Target, ribonuclease VapC: MIYLESAAVVKLVHAEAETQALRDWLDERAETGWTSSVLAEIESSRALARHAPEAIARLHPVLDLIELVELDAGIRILAQTVKPATVRSLDAIHLATALRIRSQLTSFVTYDKRLADAAQAAGLTVDMPA

Starting nanobody, numbered sequentially along the chain, as is the target: QVQLQESGGGLVQAGGSLRLSCAASGITSRIHSMAWYRQTPGKQRERIAIIIGGIIESYVDSVKGRFTISRDDAKNTMYLQMNSLIPEDTAVYYCNLGRFRFLKEDTFWGRGTQVTVSS

The two are predicted to dock like this:
């Protein structure tokens, strides 16, 4: 599975500079499914409402291709301790979700440098197709 | 249990057209990817077309502009429209579905359908 955090989901819904590189990177890995946190639905909806409200109609078809992992008690507990402590709470939930399922992941895709650094330090394979 | 059935293969003259169909049964969850592969004797299967939702639609260079992949979700059927056929397109054509749920990656294959293009 490829973990797509919210910024990656937004790039698949609304074309940005990195969107074509992300699509090409995913096409090369078409045998691998896509996953994220349930938070990605909320975060991507709110990001599109602010920056590209015309693209919101395309969001649900994209989310239907992504297996959303529920925010259960185990992920909530793990999110409290992810390092460094400066990782924001929503990013900590993404990192905790990815760590909970790390044995199923081939990549953690993010465009946030701080989250990328934290994920790399936690032993995840991080990619930022651009 | 997911089962795939290809149809529409056969013998066609060069420059002709065929439409292949792949009917899927036993679908109980969302399908992630739909693809067509082909294989000539003594070679590996090659992916020639793929769709992943409305995000990815790609073709190998040898069929680009001549072949079109499509789907009819109401019928659980995918298609390959093949135009301007050449003898090099002679192969067994396979449909393929990728289903990813519960963090499990499953793929399903059809039996294949023969396409023969005569000069």
């Amino acid at each position: 599975m490829i973990y797509l955090e919210s910024a990656a989901v937004v790039k698949l819904v609304h074309a940005e500079a990195e969107t074509q590189a992300l699509r090409d990177w995913l096409d090369e890995r078409a045998e691998t499914g896509w996953t994220s946190s349930v938070l990605a639905e909320i975060e991507s909806s709110r990001a599109l409402a602010r920056h590209a409200p015309e693209a919101i109609a395309r969001l649900h078809p994209v989310l239907d291709l992504i297996e959303l992992v529920e925010l259960d008690a185990g992920i909530r507990i793990l999110a409290q301790t992810v390092k460094p402590a400066t990782v924001r709470s929503l990013d900590a939930i993404h990192l905790a979700t990815a760590l909970r399922i790390r044995s199923q992941l081939t990549s953690f895709v993010t465009y946030d440098k701080r989250l990328a650094d934290a994920a790399q330090a936690a032993g995840l394979t991080v990619d930022m197709p651009a | 249990q997911v089962q795939l059935q290809e149809s529409g293969g056969g013998l066609v003259q060069a420059g002709g057209s065929l439409r292949l169909s792949c009917a899927a049964s036993g679908i109980t969850s969302r399908i992630h990817s739909m693809a067509w592969y082909r294989q000539t004797p003594g070679k590996q299967r090659e992916r020639i077309a793929i769709i992943i939702g409305g995000i990815i639609e790609s073709y190998v260079d040898s069929v680009k502009g001549r072949f079109t992949i499509s789907r009819d979700d109401a019928k659980n059927t995918m298609y390959l429209q093949m135009n301007s056929l050449i003898p090099e397109d002679t192969a067994v054509y396979y449909c393929n579905l990728g289903r990813f749920r519960f963090l499990k990656e499953d793929t399903f294959w059809g039996r294949g359908t023969q396409v023969t293009v005569s000069s």

The structures and the effects on binding are all computational predictions, and none has been measured experimentally.

## Round 1: Phe102Asp

Phe102Asp, in the binder's CDR3, was favored by the calculation over the starting design. Both residues made a backbone hydrogen bond to Glu67, on a target strand, and the phenyl ring had no packing partner on the target. The aspartate brought a negative charge close to Glu67, and a few contacts elsewhere were lost, so the contacts did not explain the gain. The variant became the running best.

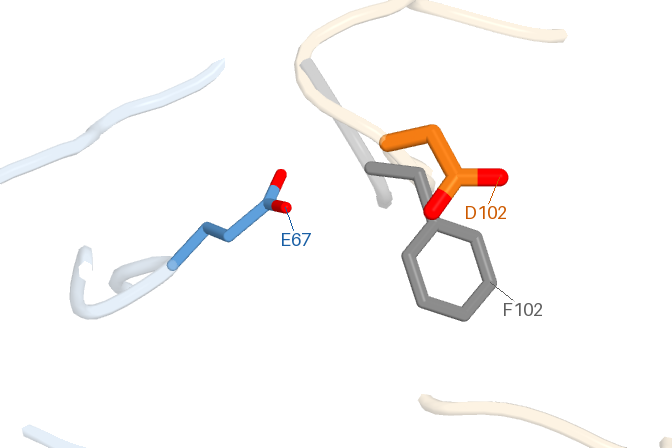
Phe102Asp beside target Glu67, with the old side chain in gray, the new one in orange and the target in blue. Only one of the repeated predictions is pictured each time, with dashes for its possible hydrogen bonds; the text follows the consensus of the predictions, so the two can differ.

## Round 2: Leu103Ile

With Leu103Ile, also in CDR3, computed binding went down sharply. The leucine had rested against target Met1, Glu67, Ile101 and Gln104 and made a backbone hydrogen bond to Glu67. Isoleucine gave up both the Met1 contact and that bond. The two side chains are equally large and hydrophobic, so shape was the likely cause: isoleucine branches next to the backbone. Leu103 stayed.

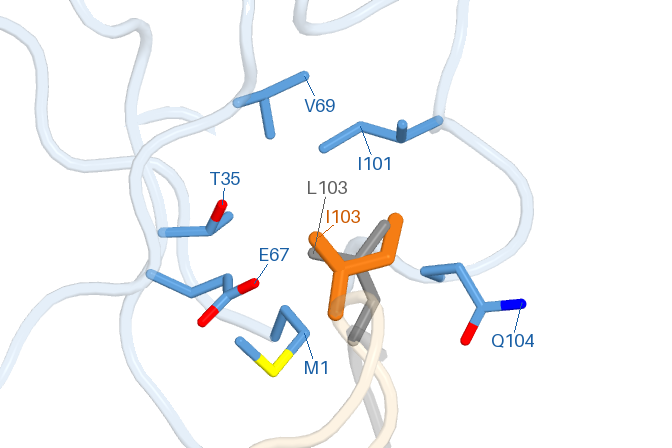
Leu103Ile among target Met1, Thr35, Glu67, Val69, Ile101 and Gln104.

## Round 3: Phe100Trp

The calculation disfavored Phe100Trp. This CDR3 phenylalanine lay against target Met1 and Gly33, and tryptophan kept both contacts while adding Thr32. The contacts gave no clear reason for the loss, although the larger ring may have fitted less comfortably against the target loop. Phe100 was retained.

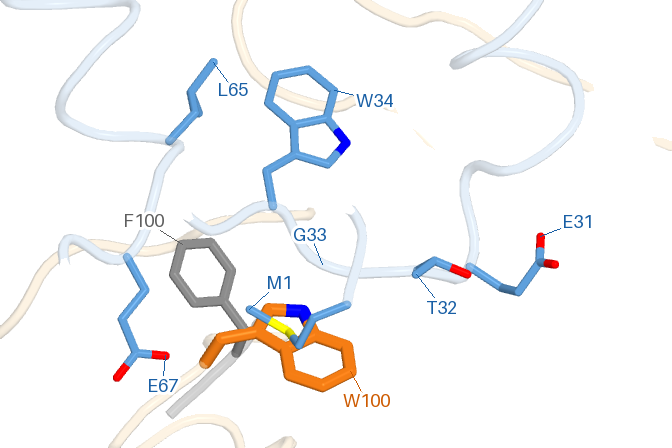
Phe100Trp with target Met1, Glu31, Thr32, Gly33, Trp34, Leu65 and Glu67.

## Round 4: Ser58Gly

Computed binding went down with Ser58Gly in CDR2. The serine had formed a hydrogen bond to Asp27 on a target helix, whereas glycine hardly reached that residue. A hydroxyl is a good partner for a carboxylate, and its removal probably outweighed a regained contact between binder Ile55 and target Leu65. The serine was kept.

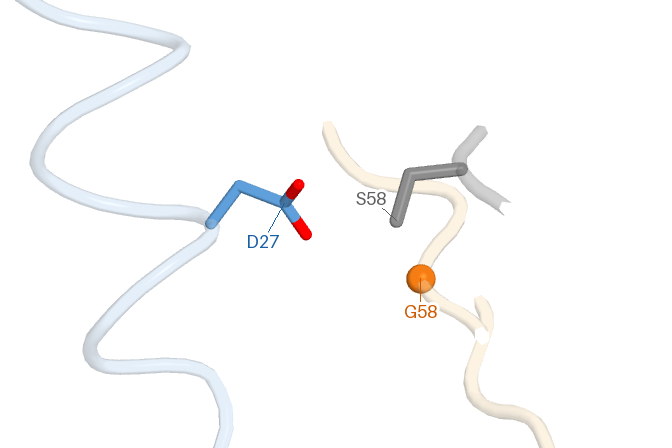
Ser58Gly next to target Asp27.

## Round 5: His32Leu/Glu105Asn

His32Leu/Glu105Asn, in CDR1 and CDR3, was strongly disfavored by the calculation. In the running best, binder His32 leaned on target Trp34, while Glu105 had no consistent partner. The variant could not be placed on the target with confidence, so there were no new contacts to interpret and neither substitution could be singled out. Both were dropped.

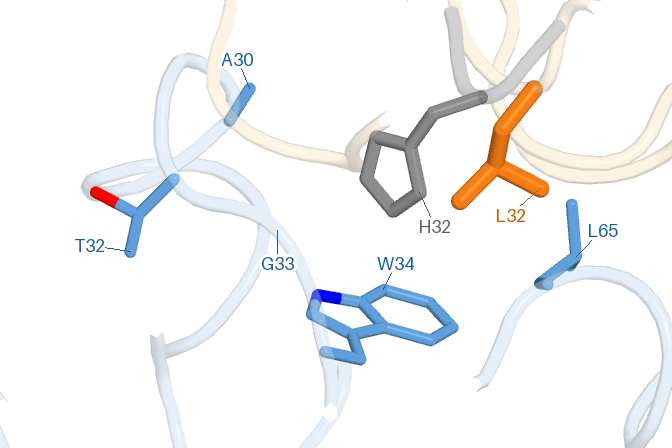
His32Leu laid onto the earlier design's pose, near target Ala30, Thr32, Gly33, Trp34 and Leu65.

## Round 6: Arg30Gly/Leu103Phe

Arg30Gly/Leu103Phe sent computed binding up. Glycine in CDR1 gave up the arginine's salt bridge, hydrogen bond and packing with target Asp64. Phe103 kept the leucine's packing with target Met1, Glu67 and Gln104, reached Val69 in place of Ile101, and lost the backbone bond to Glu67. Elsewhere, binder Arg47 gained a hydrogen bond to the backbone of target Asp27, and binder Glu105 engaged target Met1.

A flat ring plausibly suited the nonpolar side chains of Met1 and Val69, but the credit could not be divided between the substitutions. The Asp64 salt bridge was at least dispensable in this combination. The pair entered the running best.

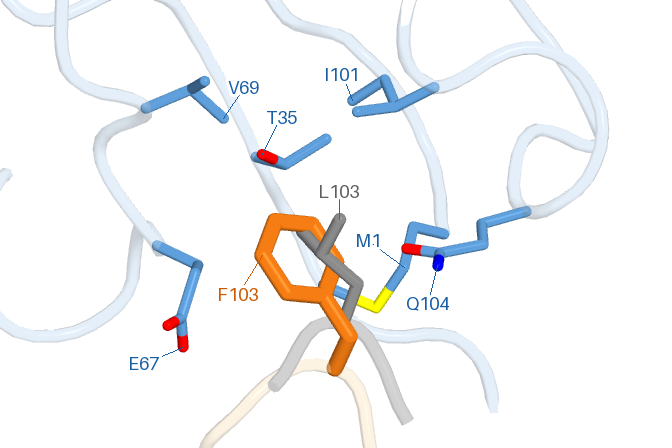
Leu103Phe among target Met1, Thr35, Glu67, Val69, Ile101 and Gln104.

## Round 7: Phe103Lys

Phe103Lys brought computed binding down steeply. The ring's contacts with target Met1, Glu67, Val69 and Gln104 vanished, the lysine found no lasting partner, and the binder shifted on the target. A positive charge might have seemed a match for Glu67, but this site apparently called for nonpolar packing. Phe103 remained.

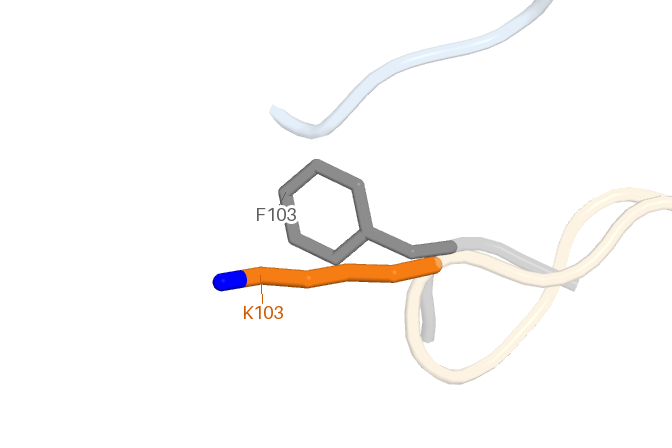
Phe103Lys with the old binder laid onto the new pose, where no target residue is close enough to be drawn.

## Round 8: Ile55Trp/Phe103His

The calculation heavily disfavored Ile55Trp/Phe103His. Ile55, in CDR2, had sat in a hydrophobic cluster of target Leu12, Trp34, Val62 and Leu65, and Phe103 had covered the patch around Met1 and Val69. No reliable binding pose emerged for the variant. Tryptophan may have crowded the first site, or histidine may have been too polar for the second, but the effects could not be separated. Neither was carried forward.

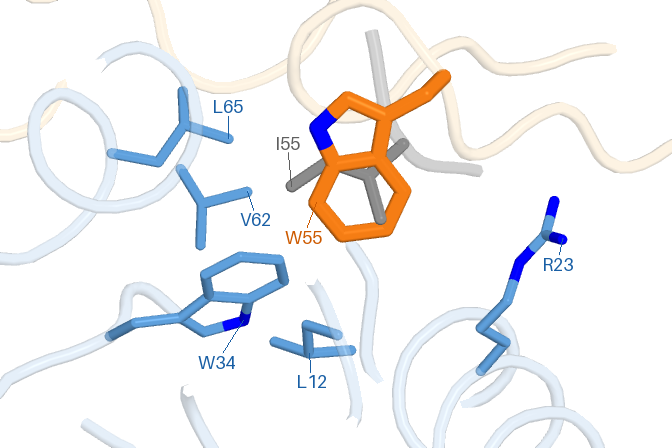
Ile55Trp with target Leu12, Arg23, Trp34, Val62 and Leu65.

## Round 9: Phe100Tyr/Phe103Ser

For Phe100Tyr/Phe103Ser, computed binding went far down. Phe100 had been lying along target Glu31, Thr32 and Gly33, and the model could not settle on a position for the altered binder. Removing the ring at 103 was a plausible cause, given the lysine result, though the added hydroxyl at 100 could also have contributed. Both phenylalanines stayed.

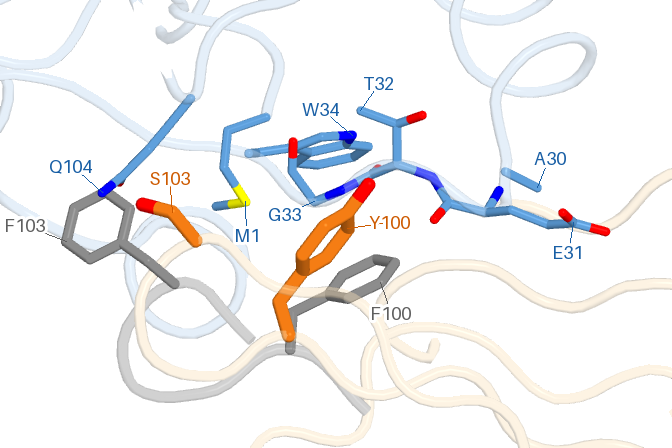
Phe100Tyr/Phe103Ser laid onto the earlier design's pose, with target Met1, Ala30, Glu31, Thr32, Gly33, Trp34 and Gln104.

## Round 10: Phe103Tyr

Phe103Tyr was disfavored by the calculation. Tyrosine still touched target Glu67 and Gln104 but lost Met1 and Val69, the ring's two hydrophobic partners. An aromatic ring alone was therefore not enough, and the hydroxyl was probably awkward to accommodate on this patch. The running best was unchanged.

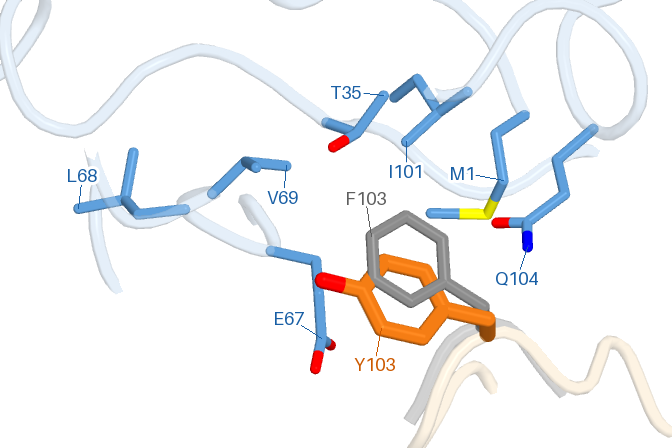
Phe103Tyr among target Met1, Thr35, Glu67, Leu68, Val69, Ile101 and Gln104.

## Round 11: Glu105Pro

Computed binding went down with Glu105Pro. In the running best, the glutamate made hydrogen bonds to the backbone of target Met1 and Gly33 and lay against Met1 and Thr32. Proline, short and rigid, held no regular contact with the target. Binder His32 and Phe103 each gained a hydrogen bond, which seemingly did not make up for the vacated site. Proline was not adopted.

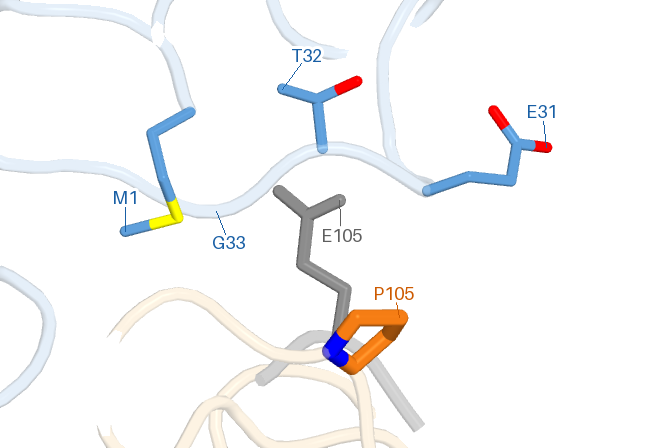
Glu105Pro near target Met1, Glu31, Thr32 and Gly33.

## Round 12: Glu105Phe

The calculation favored Glu105Phe. The glutamate's hydrogen bonds were exchanged for ring packing along the target loop of Glu31, Thr32 and Gly33. Binder Phe100 also gained a contact with target Trp34, while Phe103 let go of target Gln104.

Glycine leaves the backbone exposed, offering a surface on which a flat ring can lie. Together with the proline result, this suggested that position 105 benefited from a side chain large enough to cover the loop, even without hydrogen bonds. Phe105 joined the running best.

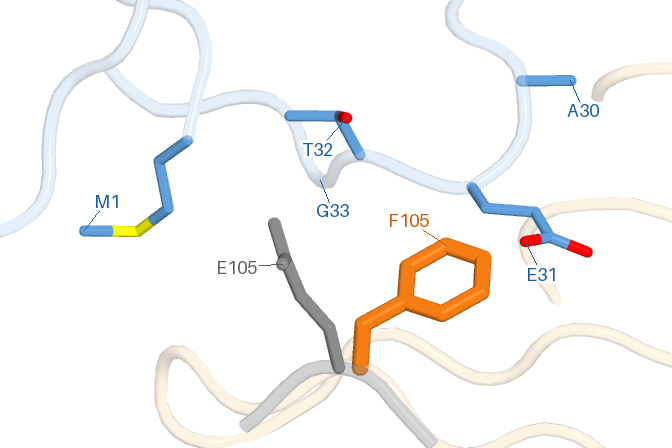
Glu105Phe with target Met1, Ala30, Glu31, Thr32 and Gly33.

## Round 13: His32Tyr/Phe103Tyr

His32Tyr/Phe103Tyr drove computed binding down by a wide margin. Binder Tyr32 kept the packing with target Trp34 and added hydrogen bonds to it and to the backbone of target Thr32. Tyr103 this time retained target Met1, Glu67 and Val69, while binder Ile56 lost its contact with target Asp27. These changes did not account for so large a drop. Tyr103 had already been unfavorable alone in round 10, so the blame could not be placed on Tyr32. Both were discarded.

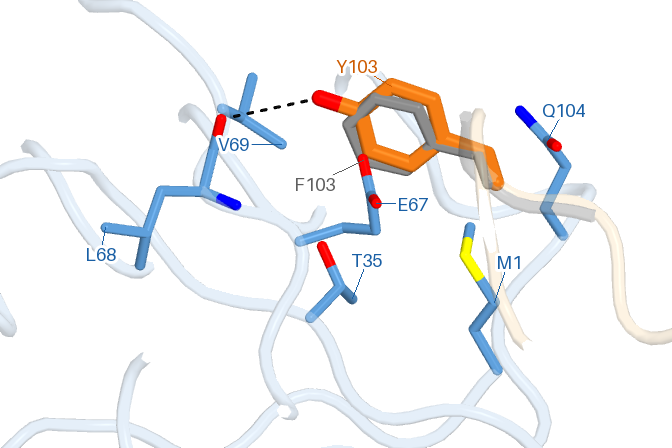
Phe103Tyr among target Met1, Thr35, Glu67, Leu68, Val69 and Gln104.

## Round 14: Asp102His

Asp102His left computed binding essentially unchanged. Histidine preserved the backbone hydrogen bond to target Glu67 and removed the pairing of two negative charges, which suggested that the repulsion had cost little. All three residues tried here made the same backbone bond, leaving the disadvantage of phenylalanine unexplained. Asp102 stayed.

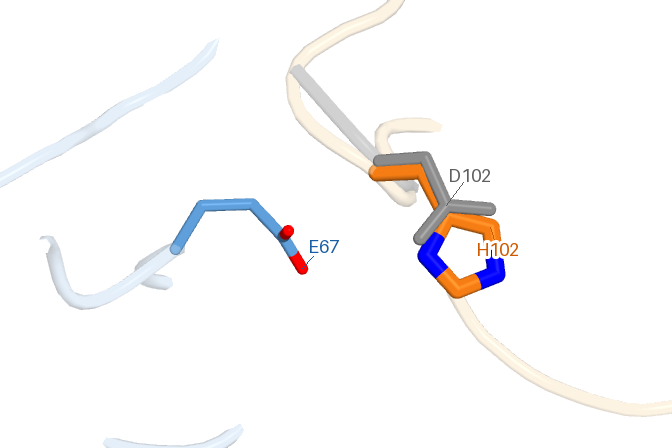
Asp102His beside target Glu67.

## Round 15: His32Val

The calculation was indifferent to His32Val. Valine touched target Leu65 in place of Trp34, and binder Tyr37 gained a hydrogen bond to target Glu31. One modest packing contact seemed to stand in for another, so histidine was not essential here. With no gain to carry forward, His32 was kept.

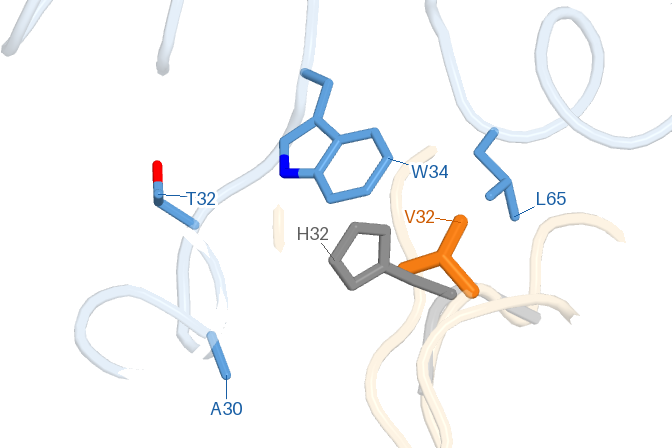
His32Val near target Ala30, Thr32, Trp34 and Leu65.

## The final design and what the target wants

The best design overall came from round 12 and carried Arg30Gly/Phe102Asp/Leu103Phe/Glu105Phe. Its computed binding was far above that of the start, and its interface was predicted with confidence.

Final sequence: QVQLQESGGGLVQAGGSLRLSCAASGITSGIHSMAWYRQTPGKQRERIAIIIGGIIESYVDSVKGRFTISRDDAKNTMYLQMNSLIPEDTAVYYCNLGRFRDFKFDTFWGRGTQVTVSS

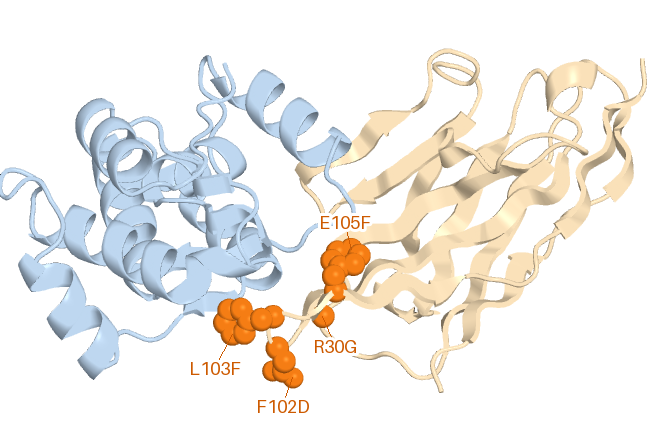
The final complex, with the target in pale blue, the binder in pale orange and the side chains that differ from the start as orange spheres.

The predictions favored a largely hydrophobic interface with a few polar anchors. In CDR3, they favored phenylalanine at binder position 103 over target Met1, Glu67 and Val69, at 105 along the target's Glu31 to Gly33 loop, and at 100 against target Met1, Gly33, Trp34 and Glu67. Position 102 supplied a backbone bond to target Glu67 and accepted aspartate or histidine, while position 32 accepted histidine or valine.

In CDR2, binder Ile52, Ile55 and Ile56 surrounded target Trp34, with Ile55 also reaching target Leu12, Val62 and Leu65, although none was varied alone. Target Asp27 was held by the hydroxyl of binder Ser58 and a salt bridge from framework Arg47.

The calculations argued against tryptophan at 100, glycine at 58, proline at 105, and isoleucine, lysine or tyrosine at 103. Every variant with a polar or charged side chain at 103 was disfavored, whether that substitution came alone or with another.